# Shaping a nanobody against SdhE

A tryptophan next to the very end of the chain was the most distinctive residue of the binding site on the FAD assembly factor SdhE from Rhodobacterales. Its indole ring offered a broad face for nonpolar contact and an NH group for hydrogen bonding. The rest of the site was mostly helical, mixing histidines and basic residues with nonpolar side chains.

Target sequence: MHDEMRLRRLHMRAIRRGIKEMDLLLGHFAAARLSSLSPAELDGFETLLAENDHDIHAWATGAQAVPDAYAELMAQLLAHADGVKGSWV

Starting nanobody (VHH), 117 residues: QVQLVESGGGLVQAGDSLRLSCAASGRLDSIILLGWFRQAPGKERERVASIWTLSDYTDYADSVKGRFTISRDNAKRTLYLQMNTLKPEDTAVYYCAALDKNYRDYWGQGTQVTVSS

This is the structural model for those sequences.
Amino acid sequence: MHDEMRLRRLHMRAIRRGIKEMDLLLGHFAAARLSSLSPAELDGFETLLAENDHDIHAWATGAQAVPDAYAELMAQLLAHADGVKGSWV
Amino acid sequence: QVQLVESGGGLVQAGDSLRLSCAASGRLDSIILLGWFRQAPGKERERVASIWTLSDYTDYADSVKGRFTISRDNAKRTLYLQMNTLKPEDTAVYYCAALDKNYRDYWGQGTQVTVSS
């Protein structure tokens, strides 16, 4: 059971980026999935949010290889989103 | 499983205000993001405003910032769009939309807003 205040702060960090596609992708994942993540997965998500937005975007789109540290998390994130809903951007 | 019904559209003059309402029904417990969209004749549908249900954090298209306000009343299951200082270029069919936790979206039938100069 995760601290609700932590989850809300992580959601806010996820949706206040600079790239609208990333706001939707990370924000939706956070709102839908963070409460069900293991403590290790939650820590990994928090670490991912500290990365540069353009790097995360490049990993999510396949423009750059995903670092090993994020491989499983990125796979979960991308499977969850099933692509970007362009109309919502 | 989610039904959205817009109301409040009409014909107004430039400079006027309108408030759109969206009545939501069905399985609303899984809705994470709500929004207003619009489509002018011959143009692509565009996002006007959105609100995250977890935090009530809002975002707006640049063309409406400072003039439009999205809000909601959870008790009434209603989403609002307050549109102030309307311009002819705001003329469009306005749609209410919702995005659930499984990444599925739902759309209303639309309500026409016409702003005459």
């Amino acid at each position: 059971m995760h601290d609700e205040m932590r989850l809300r702060r992580l959601h806010m960090r996820a949706i206040r980026r600079g790239i609208k596609e990333m706001d939707l992708l990370l924000g939706h994942f956070a709102a839908a999935r963070l409460s069900s993540l293991s403590p290790a997965e939650l820590d990994g998500f928090e670490t991912l949010l500290a990365e540069n937005d353009h790097d995360i975007h490049a990993w999510a789109t396949g423009a750059q290889a995903v670092p090993d540290a994020y491989a499983e998390l990125m796979a979960q994130l991308l499977a969850h989103a099933d692509g970007v809903k362009g109309s919502w951007v | 499983q989610v039904q959205l019904v817009e109301s409040g559209g009409g014909l107004v003059q430039a400079g006027d205000s309108l408030r759109l309402s969206c009545a939501a029904s069905g399985r609303l417990d899984s809705i994470i993001l709500l929004g207003w969209f619009r489509q002018a004749p011959g143009k692509e549908r565009e996002r006007v405003a959105s609100i995250w249900t977890l935090s009530d954090y809002t975002d707006y298209a640049d063309s409406v910032k400072g003039r439009f306000t999205i809000s909601r009343d959870n008790a009434k299951r209603t989403l609002y769009l307050q549109m102030n200082t309307l311009k002819p270029e705001d003329t469009a069919v306005y749609y209410c939309a919702a995005l659930d936790k499984n990444y599925r979206d739902y759309w209303g039938q639309g309500t026409q807003v016409t702003v005459s100069s």

Numbering runs sequentially along each chain and follows no antibody scheme. All structures and changes in binding were computed, and none was confirmed by measurement. Each round made one or more substitutions in the best binder so far, called the incumbent, and was compared with it.

## Round 1: Leu54 to Ala, Asp59 to Trp and Lys101 to Trp

In the binder's CDR2, Leu54 lay against target His11 and Asp59 formed a salt bridge with target Lys20. In CDR3, Lys101 touched target Ala32. Together, the three substitutions were predicted to reduce affinity greatly, and the starting design remained the incumbent.

The variant could not be placed reliably on the target. Trimming a nonpolar contact, removing a charge pair or adding bulky rings could each have been responsible, and their effects could not be separated.

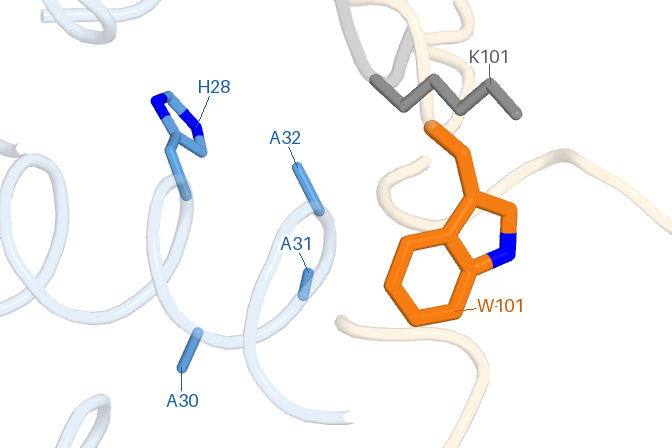
Lys101 to Trp, with the old side chain in gray, the new one in orange, and target His28, Ala30, Ala31 and Ala32 in blue. The close-ups each come from a single predicted structure, whose polar contacts are dashed; the text follows the consensus of the predictions, so the two can differ.

## Round 2: Asp105 to Val

Asp105, in CDR3, touched target Lys85 and Trp88 and made a hydrogen bond to the tryptophan. Valine left the binder's modelled hold on the target much looser and was discarded.

No dependable bound arrangement emerged. A carboxylate plausibly suited a spot beside a lysine and an indole NH, where valine offered neither charge nor polarity. Its branched shape may also have disturbed the loop.

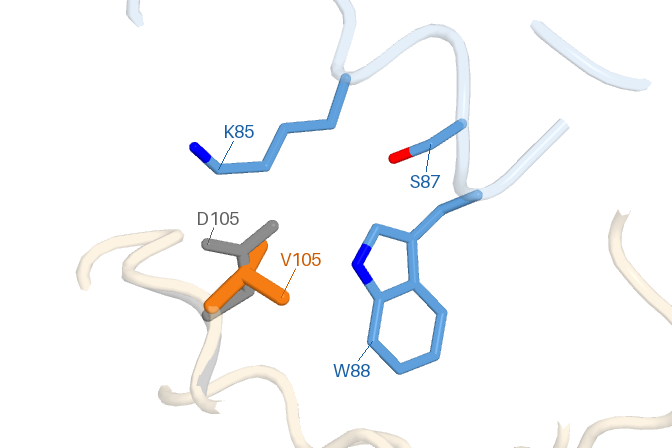
Asp105 to Val, overlaid on the incumbent's pose, with target Lys85, Ser87 and Trp88.

## Round 3: Gly35 to Val

Gly35, at the end of CDR1, only grazed target Trp88. In silico, valine lowered affinity sharply, so glycine stayed.

The position of this variant on the target was uncertain. Since glycine has no side chain, it may have left room that the indole or neighbouring binder residues needed. A faint contact does not always mean there is space to fill.

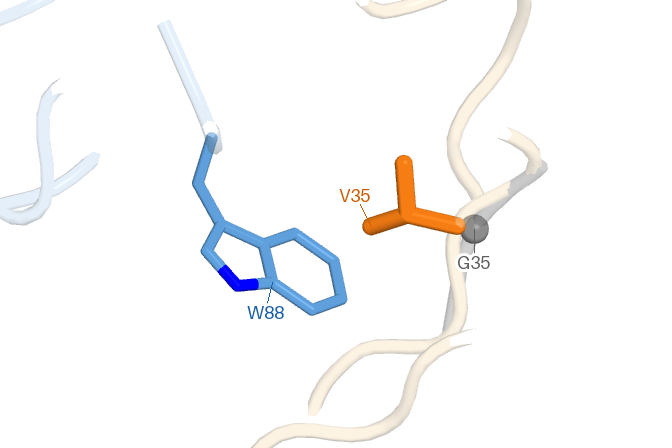
Gly35 to Val, overlaid on the incumbent's pose, with target Trp88.

## Round 4: Leu54 to Asp

Leu54, the CDR2 residue resting on target His11, was now changed alone. Predicted binding after the substitution was greatly reduced, and the incumbent stood.

There was no trustworthy complex to inspect. Aspartate is not far from leucine in shape, but its charge is costly to remove from water, so the position probably favored a nonpolar surface.

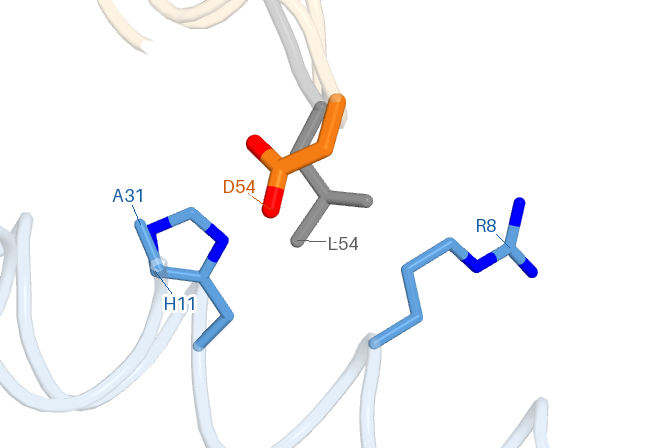
Leu54 to Asp beside target Arg8, His11 and Ala31.

## Round 5: Trp52 to Gln

The binder's Trp52, in CDR2, spread across target His11, Ile15, Leu24, Gly27 and His28. Compared with the incumbent, glutamine was predicted to reduce affinity severely, and it was not kept.

The variant found no convincing placement. The indole had spanned separate stretches of the target chain, and a smaller, flexible amide presumably could not cover the same surface.

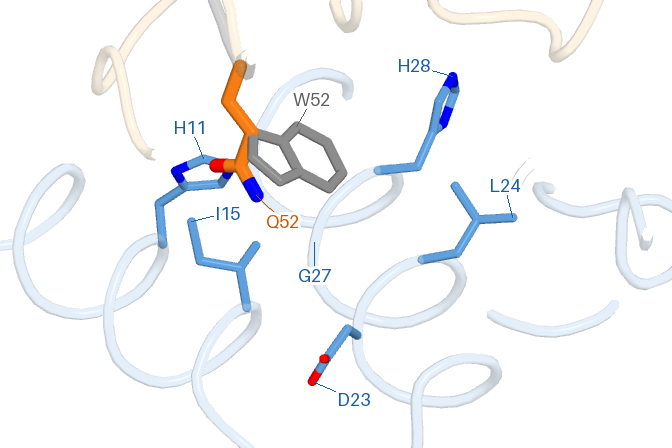
Trp52 to Gln, overlaid on the incumbent's pose, with target His11, Ile15, Leu24, Gly27 and His28.

## Round 6: Tyr103 to Phe

Tyr103, in CDR3, touched target His28, Ala81 and Lys85. It made hydrogen bonds to the backbone of target Gly83 and Lys85, and its own backbone also bonded to that lysine. Phenylalanine left the computed hold about as it was, and the incumbent kept its tyrosine.

The new ring lay against target His28, His80, Gly83 and Val84. Elsewhere, binder Ser55 gained contact with target Met12, while binder Asp105 lost its hydrogen bond to target Trp88. Either the tyrosine hydroxyl contributed little, or the new contacts made up for its loss.

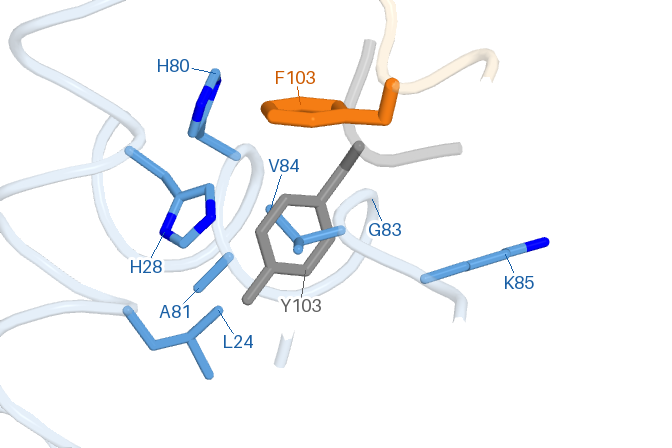
Tyr103 to Phe among target His28, His80, Ala81, Gly83, Val84 and Lys85.

## Round 7: Leu33 to Asn

Leu33, in CDR1, sat against target Trp88. In silico, asparagine raised affinity, and this variant became the incumbent.

Asn33 still touched the target tryptophan, and the hydrogen bond from binder Asp105 to that residue disappeared. These contacts did not explain the gain. They did suggest that the damage in round 2 involved more than losing that bond.

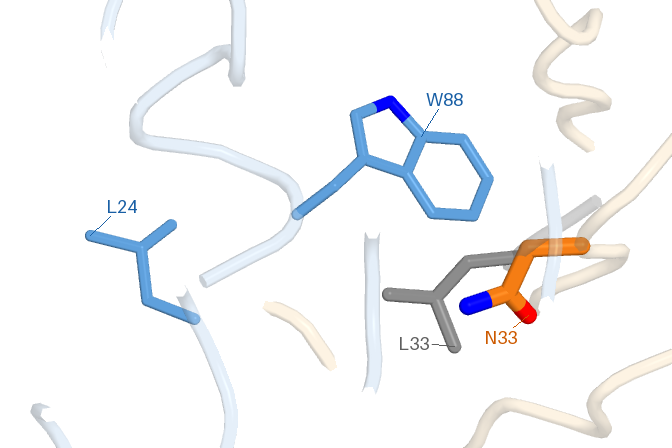
Leu33 to Asn with target Leu24 and Trp88.

## Round 8: Tyr57 to Ala

Tyr57, in CDR2, covered target Met12, Ile15 and Arg16. Binding after the change to alanine was predicted to be reduced, and tyrosine was retained.

Ala57 reached only target Met12. Binder Tyr103 gained a hydrogen bond to the backbone of target His28, which apparently did not compensate. The likely cost was the ring's reach over the isoleucine and arginine, well beyond that of a methyl group.

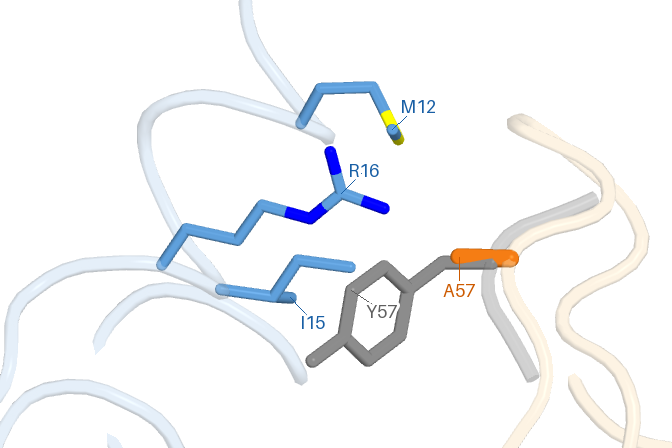
Tyr57 to Ala beside target Met12, Ile15 and Arg16.

## Round 9: Asn33 to Met, Asn102 to Asp and Tyr103 to Met

In the incumbent, Asn33 touched target Trp88, while Asn102 in CDR3 had no lasting contact with the target. Tyr103 now made a hydrogen bond to target His28 and lay against it and target His80, Val84 and Lys85. The combination was predicted to enhance affinity, and all three substitutions were carried forward.

Met33 stayed on target Trp88, Asp102 still had no steady partner, and Met103 settled against target His80, Gly83 and Val84. Binder Asp105 regained its hydrogen bond to target Trp88. A flexible methionine may have fitted better, or the added negative charge may have suited a site with several basic residues, but this round could not assign credit.

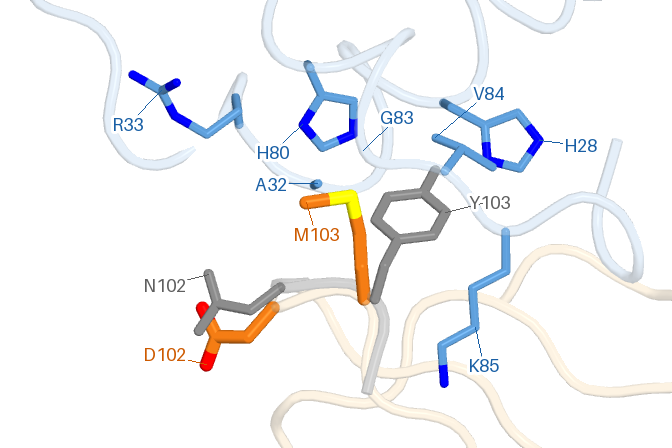
Tyr103 to Met and Asn102 to Asp, with target His28, Ala32, Arg33, His80, Gly83, Val84 and Lys85.

## Round 10: Met33 to Asn

Met33, in contact with target Trp88, was returned to asparagine. This left the modelled hold essentially as it was, and the incumbent kept methionine.

Asn33 touched the same tryptophan. Because the two side chains were interchangeable here, the gain in round 9 probably came from binder position 102, position 103 or both.

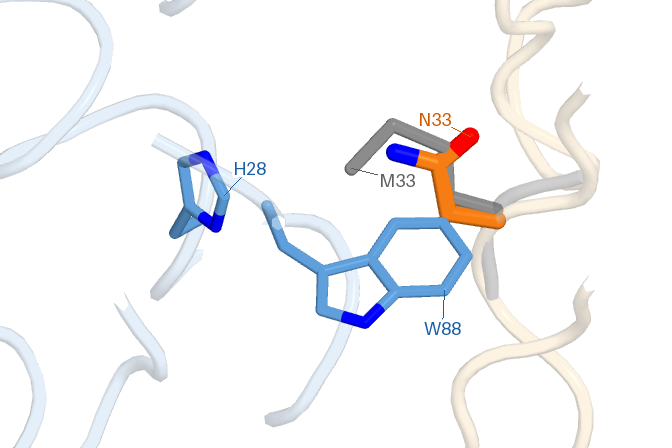
Met33 to Asn with target His28 and Trp88.

## Round 11: Leu54 to Thr

By now Leu54 lay against target Leu7, Arg8 and His11, with a hydrogen bond from its backbone to the arginine. In silico, threonine lowered affinity steeply, and it was rejected.

Thr54 made a hydrogen bond to target His11 but lost the leucine's other contacts. The effects spread: binder Ser55 lost its bond to that histidine, binder Trp52 left target Ala31, and binder Ile32 shifted from target Ala32 to target His28. The binder's framework Arg47 touched target Trp88 but also approached the like charge of target Lys20. As with aspartate, a short polar group seemed a poor replacement for a nonpolar side chain that may have seated the whole loop.

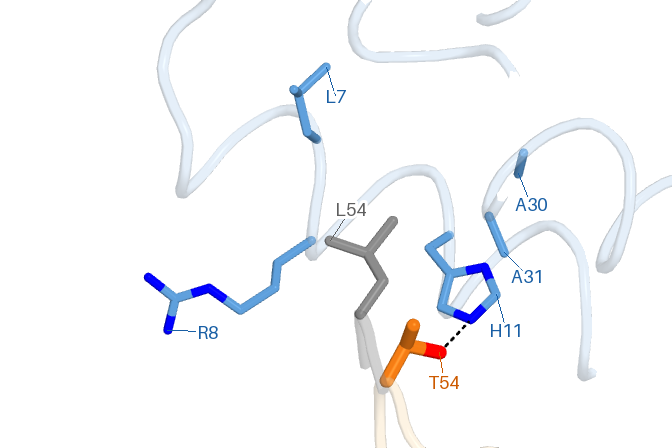
Leu54 to Thr among target Leu7, Arg8, His11, Ala30 and Ala31.

## Round 12: Tyr57 to Thr

Tyr57 still stretched over target Met12, Ile15 and Arg16. Computed binding after the change to threonine was much reduced, and the incumbent stood.

Thr57 touched only target Ile15. Binder Trp52 gained contact with target Gly27, but binder Ile32 parted from target Ala32, binder Leu54 no longer lay against target Arg8, and binder Asp105 lost its bond to target Trp88. Together with alanine, threonine suggested that this patch needed a large side chain to span it.

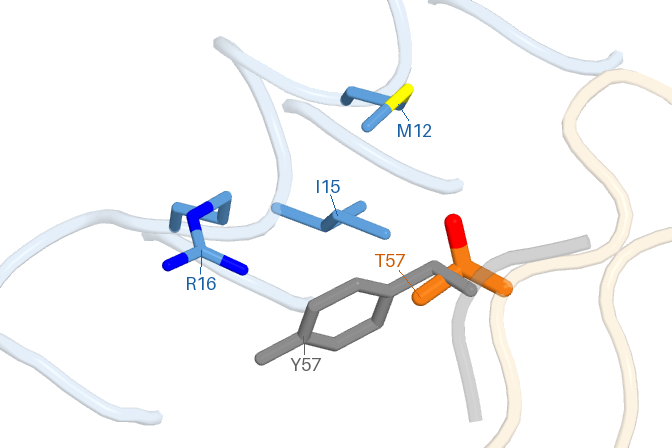
Tyr57 to Thr beside target Met12, Ile15 and Arg16.

## Round 13: Met33 to Tyr

Met33 rested on target Trp88. Compared with the incumbent, tyrosine was predicted to reduce affinity drastically, and methionine stayed.

No reliable complex was obtained. Leucine, asparagine and methionine had all been accommodated here, so the larger, rigid ring probably crowded the space beside the target's indole.

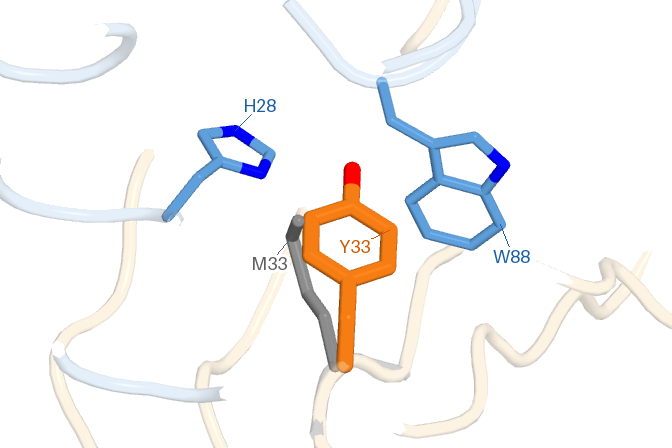
Met33 to Tyr, overlaid on the incumbent's pose, with target His28 and Trp88.

## Round 14: Met103 to His

Met103 lay against target His80, Gly83 and Val84. Histidine left the predicted hold tighter, and the variant became the incumbent.

His103 preserved those contacts and added a hydrogen bond to the backbone of target His80. That bond was a plausible source of the gain, since imidazole can donate to a carbonyl and the methionine side chain cannot. Geometry presumably mattered too, because tyrosine had also made hydrogen bonds from this position without outperforming phenylalanine.

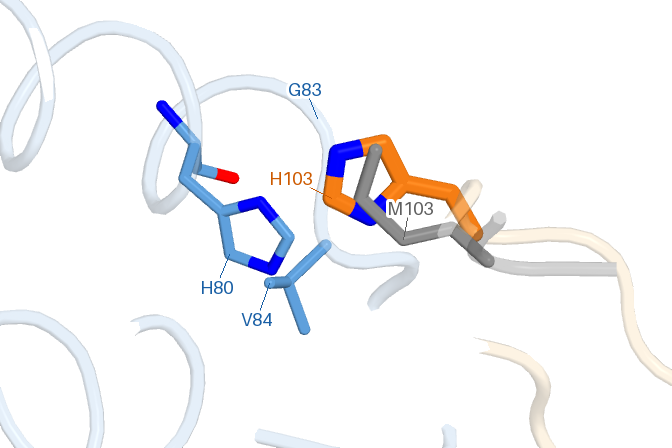
Met103 to His with target His80, Gly83 and Val84.

## Round 15: Asp56 to Gln

Asp56, in CDR2, formed a salt bridge with target Arg8. In silico, glutamine did not appreciably alter affinity, and aspartate was retained.

Gln56 made no persistent contact with the target, and the backbone of binder Ser55 lost its hydrogen bond to target Arg8. The charge pair may have been exposed to water, where such interactions often bring little net benefit.

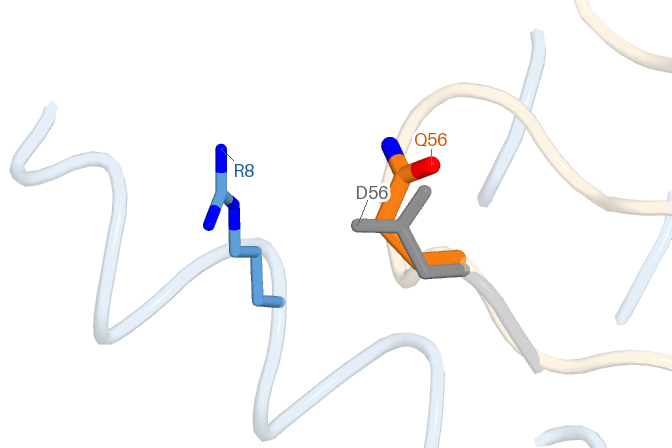
Asp56 to Gln with target Arg8.

## Round 16: Lys101 to Tyr

Lys101, in CDR3, touched target Ala32. Binding after the change to tyrosine was expected to be greatly reduced, so lysine stayed.

Tyr101 touched the same alanine, and the contacts did not account for the loss. The loop may have needed the lysine's flexibility or charge. Tryptophan here in round 1 was consistent with that idea, although it had come with other substitutions.

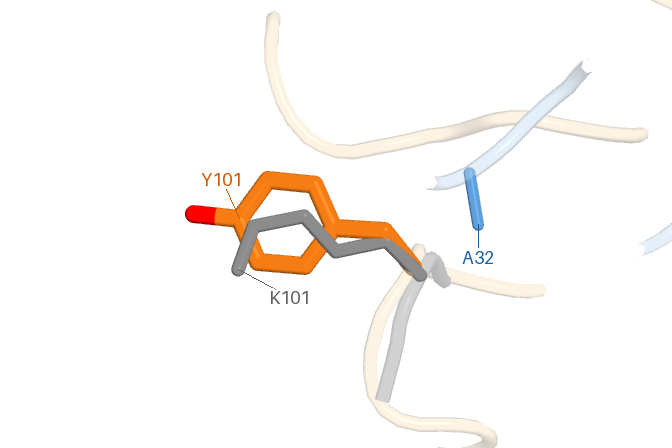
Lys101 to Tyr with target Ala32.

## Round 17: Asp56 to Asn

Asp56, still paired with target Arg8, was replaced by its closest neutral counterpart. Asparagine was predicted to preserve affinity, and the incumbent was unchanged.

Like glutamine, Asn56 had no steady partner, and the backbone bond from binder Ser55 to target Arg8 was lost. The agreement between the two amides strengthened the inference that this salt bridge was dispensable.

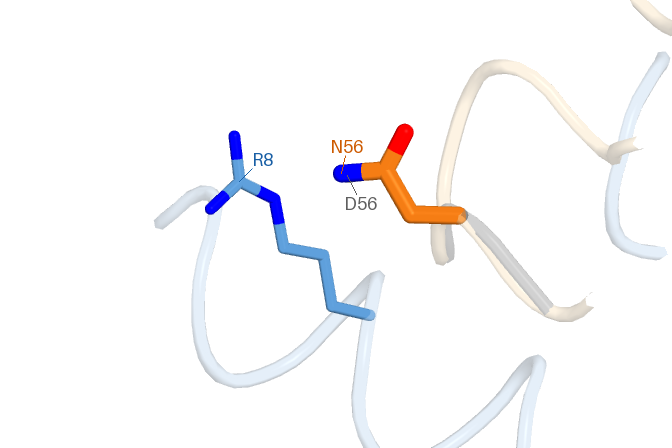
Asp56 to Asn with target Arg8.

## Round 18: Leu99 to Ile

Leu99, in CDR3, pressed against target Trp88. Isoleucine left the modelled hold looser and was not adopted.

Ile99 still touched the tryptophan. Binder Arg47 gained a hydrogen bond to the backbone of target Trp88, while binder Asp105 lost its bond to that residue. Since the two isomers are equal in size, moving the branch closer to the backbone probably changed how the indole was seated.

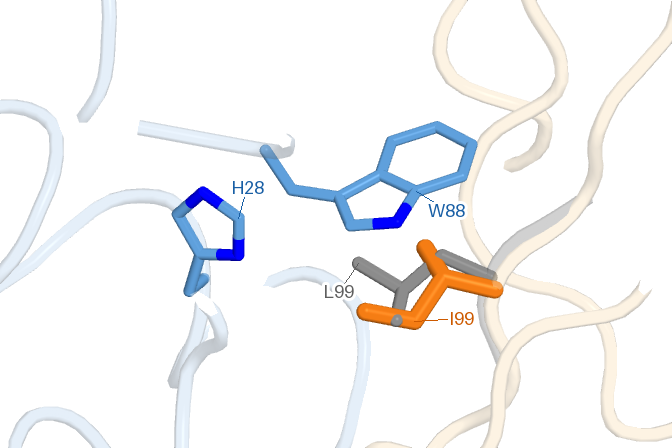
Leu99 to Ile with target His28 and Trp88.

## The best design

The incumbent from round 14 was the best overall and was predicted to bind far better than the starting nanobody. Its net substitutions were Leu33 to Met, Asn102 to Asp and Tyr103 to His, and its interface was modelled with confidence.

Final sequence: QVQLVESGGGLVQAGDSLRLSCAASGRLDSIIMLGWFRQAPGKERERVASIWTLSDYTDYADSVKGRFTISRDNAKRTLYLQMNTLKPEDTAVYYCAALDKDHRDYWGQGTQVTVSS

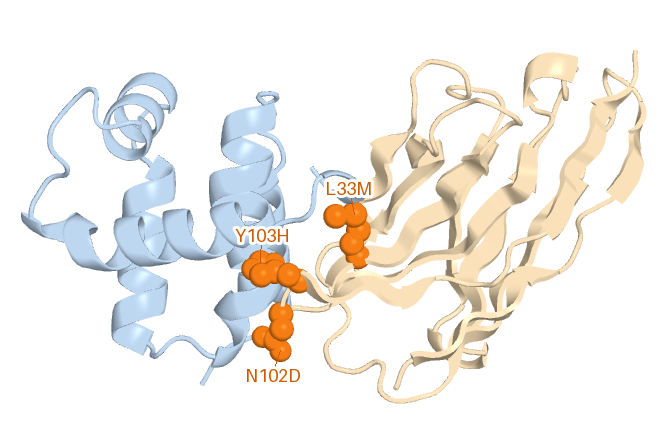
The whole final complex, with the target in pale blue, the binder in pale orange, and the side chains that differ from the start as orange spheres.

## What this target wants from a binder

Around target Trp88, the predictions favored a closely fitted, mostly nonpolar cradle, formed by binder Met33, Phe37, Ala97 and Leu99 and edged by Asp105. Phe37 and Ala97 were never varied. Position 33 did equally well with methionine or asparagine, and position 99 preferred leucine to its isomer. Tyrosine at 33 and valine at 35 or 105 were the choices most to be avoided.

On the helical surface around target His11 and Ile15, the predictions favored large aromatic or nonpolar side chains in CDR2. Binder Trp52, Leu54 and Tyr57 appeared to carry this side of the interface, and every smaller or more polar replacement tried weakened predicted binding. The charge of binder Asp56 was optional.

In CDR3, the predictions favored lysine over an aromatic ring at position 101, while the value of Asp102 was never isolated. At position 103 they favored histidine, a compact ring able to lie against target His80, Gly83 and Val84 while hydrogen bonding to the target's backbone.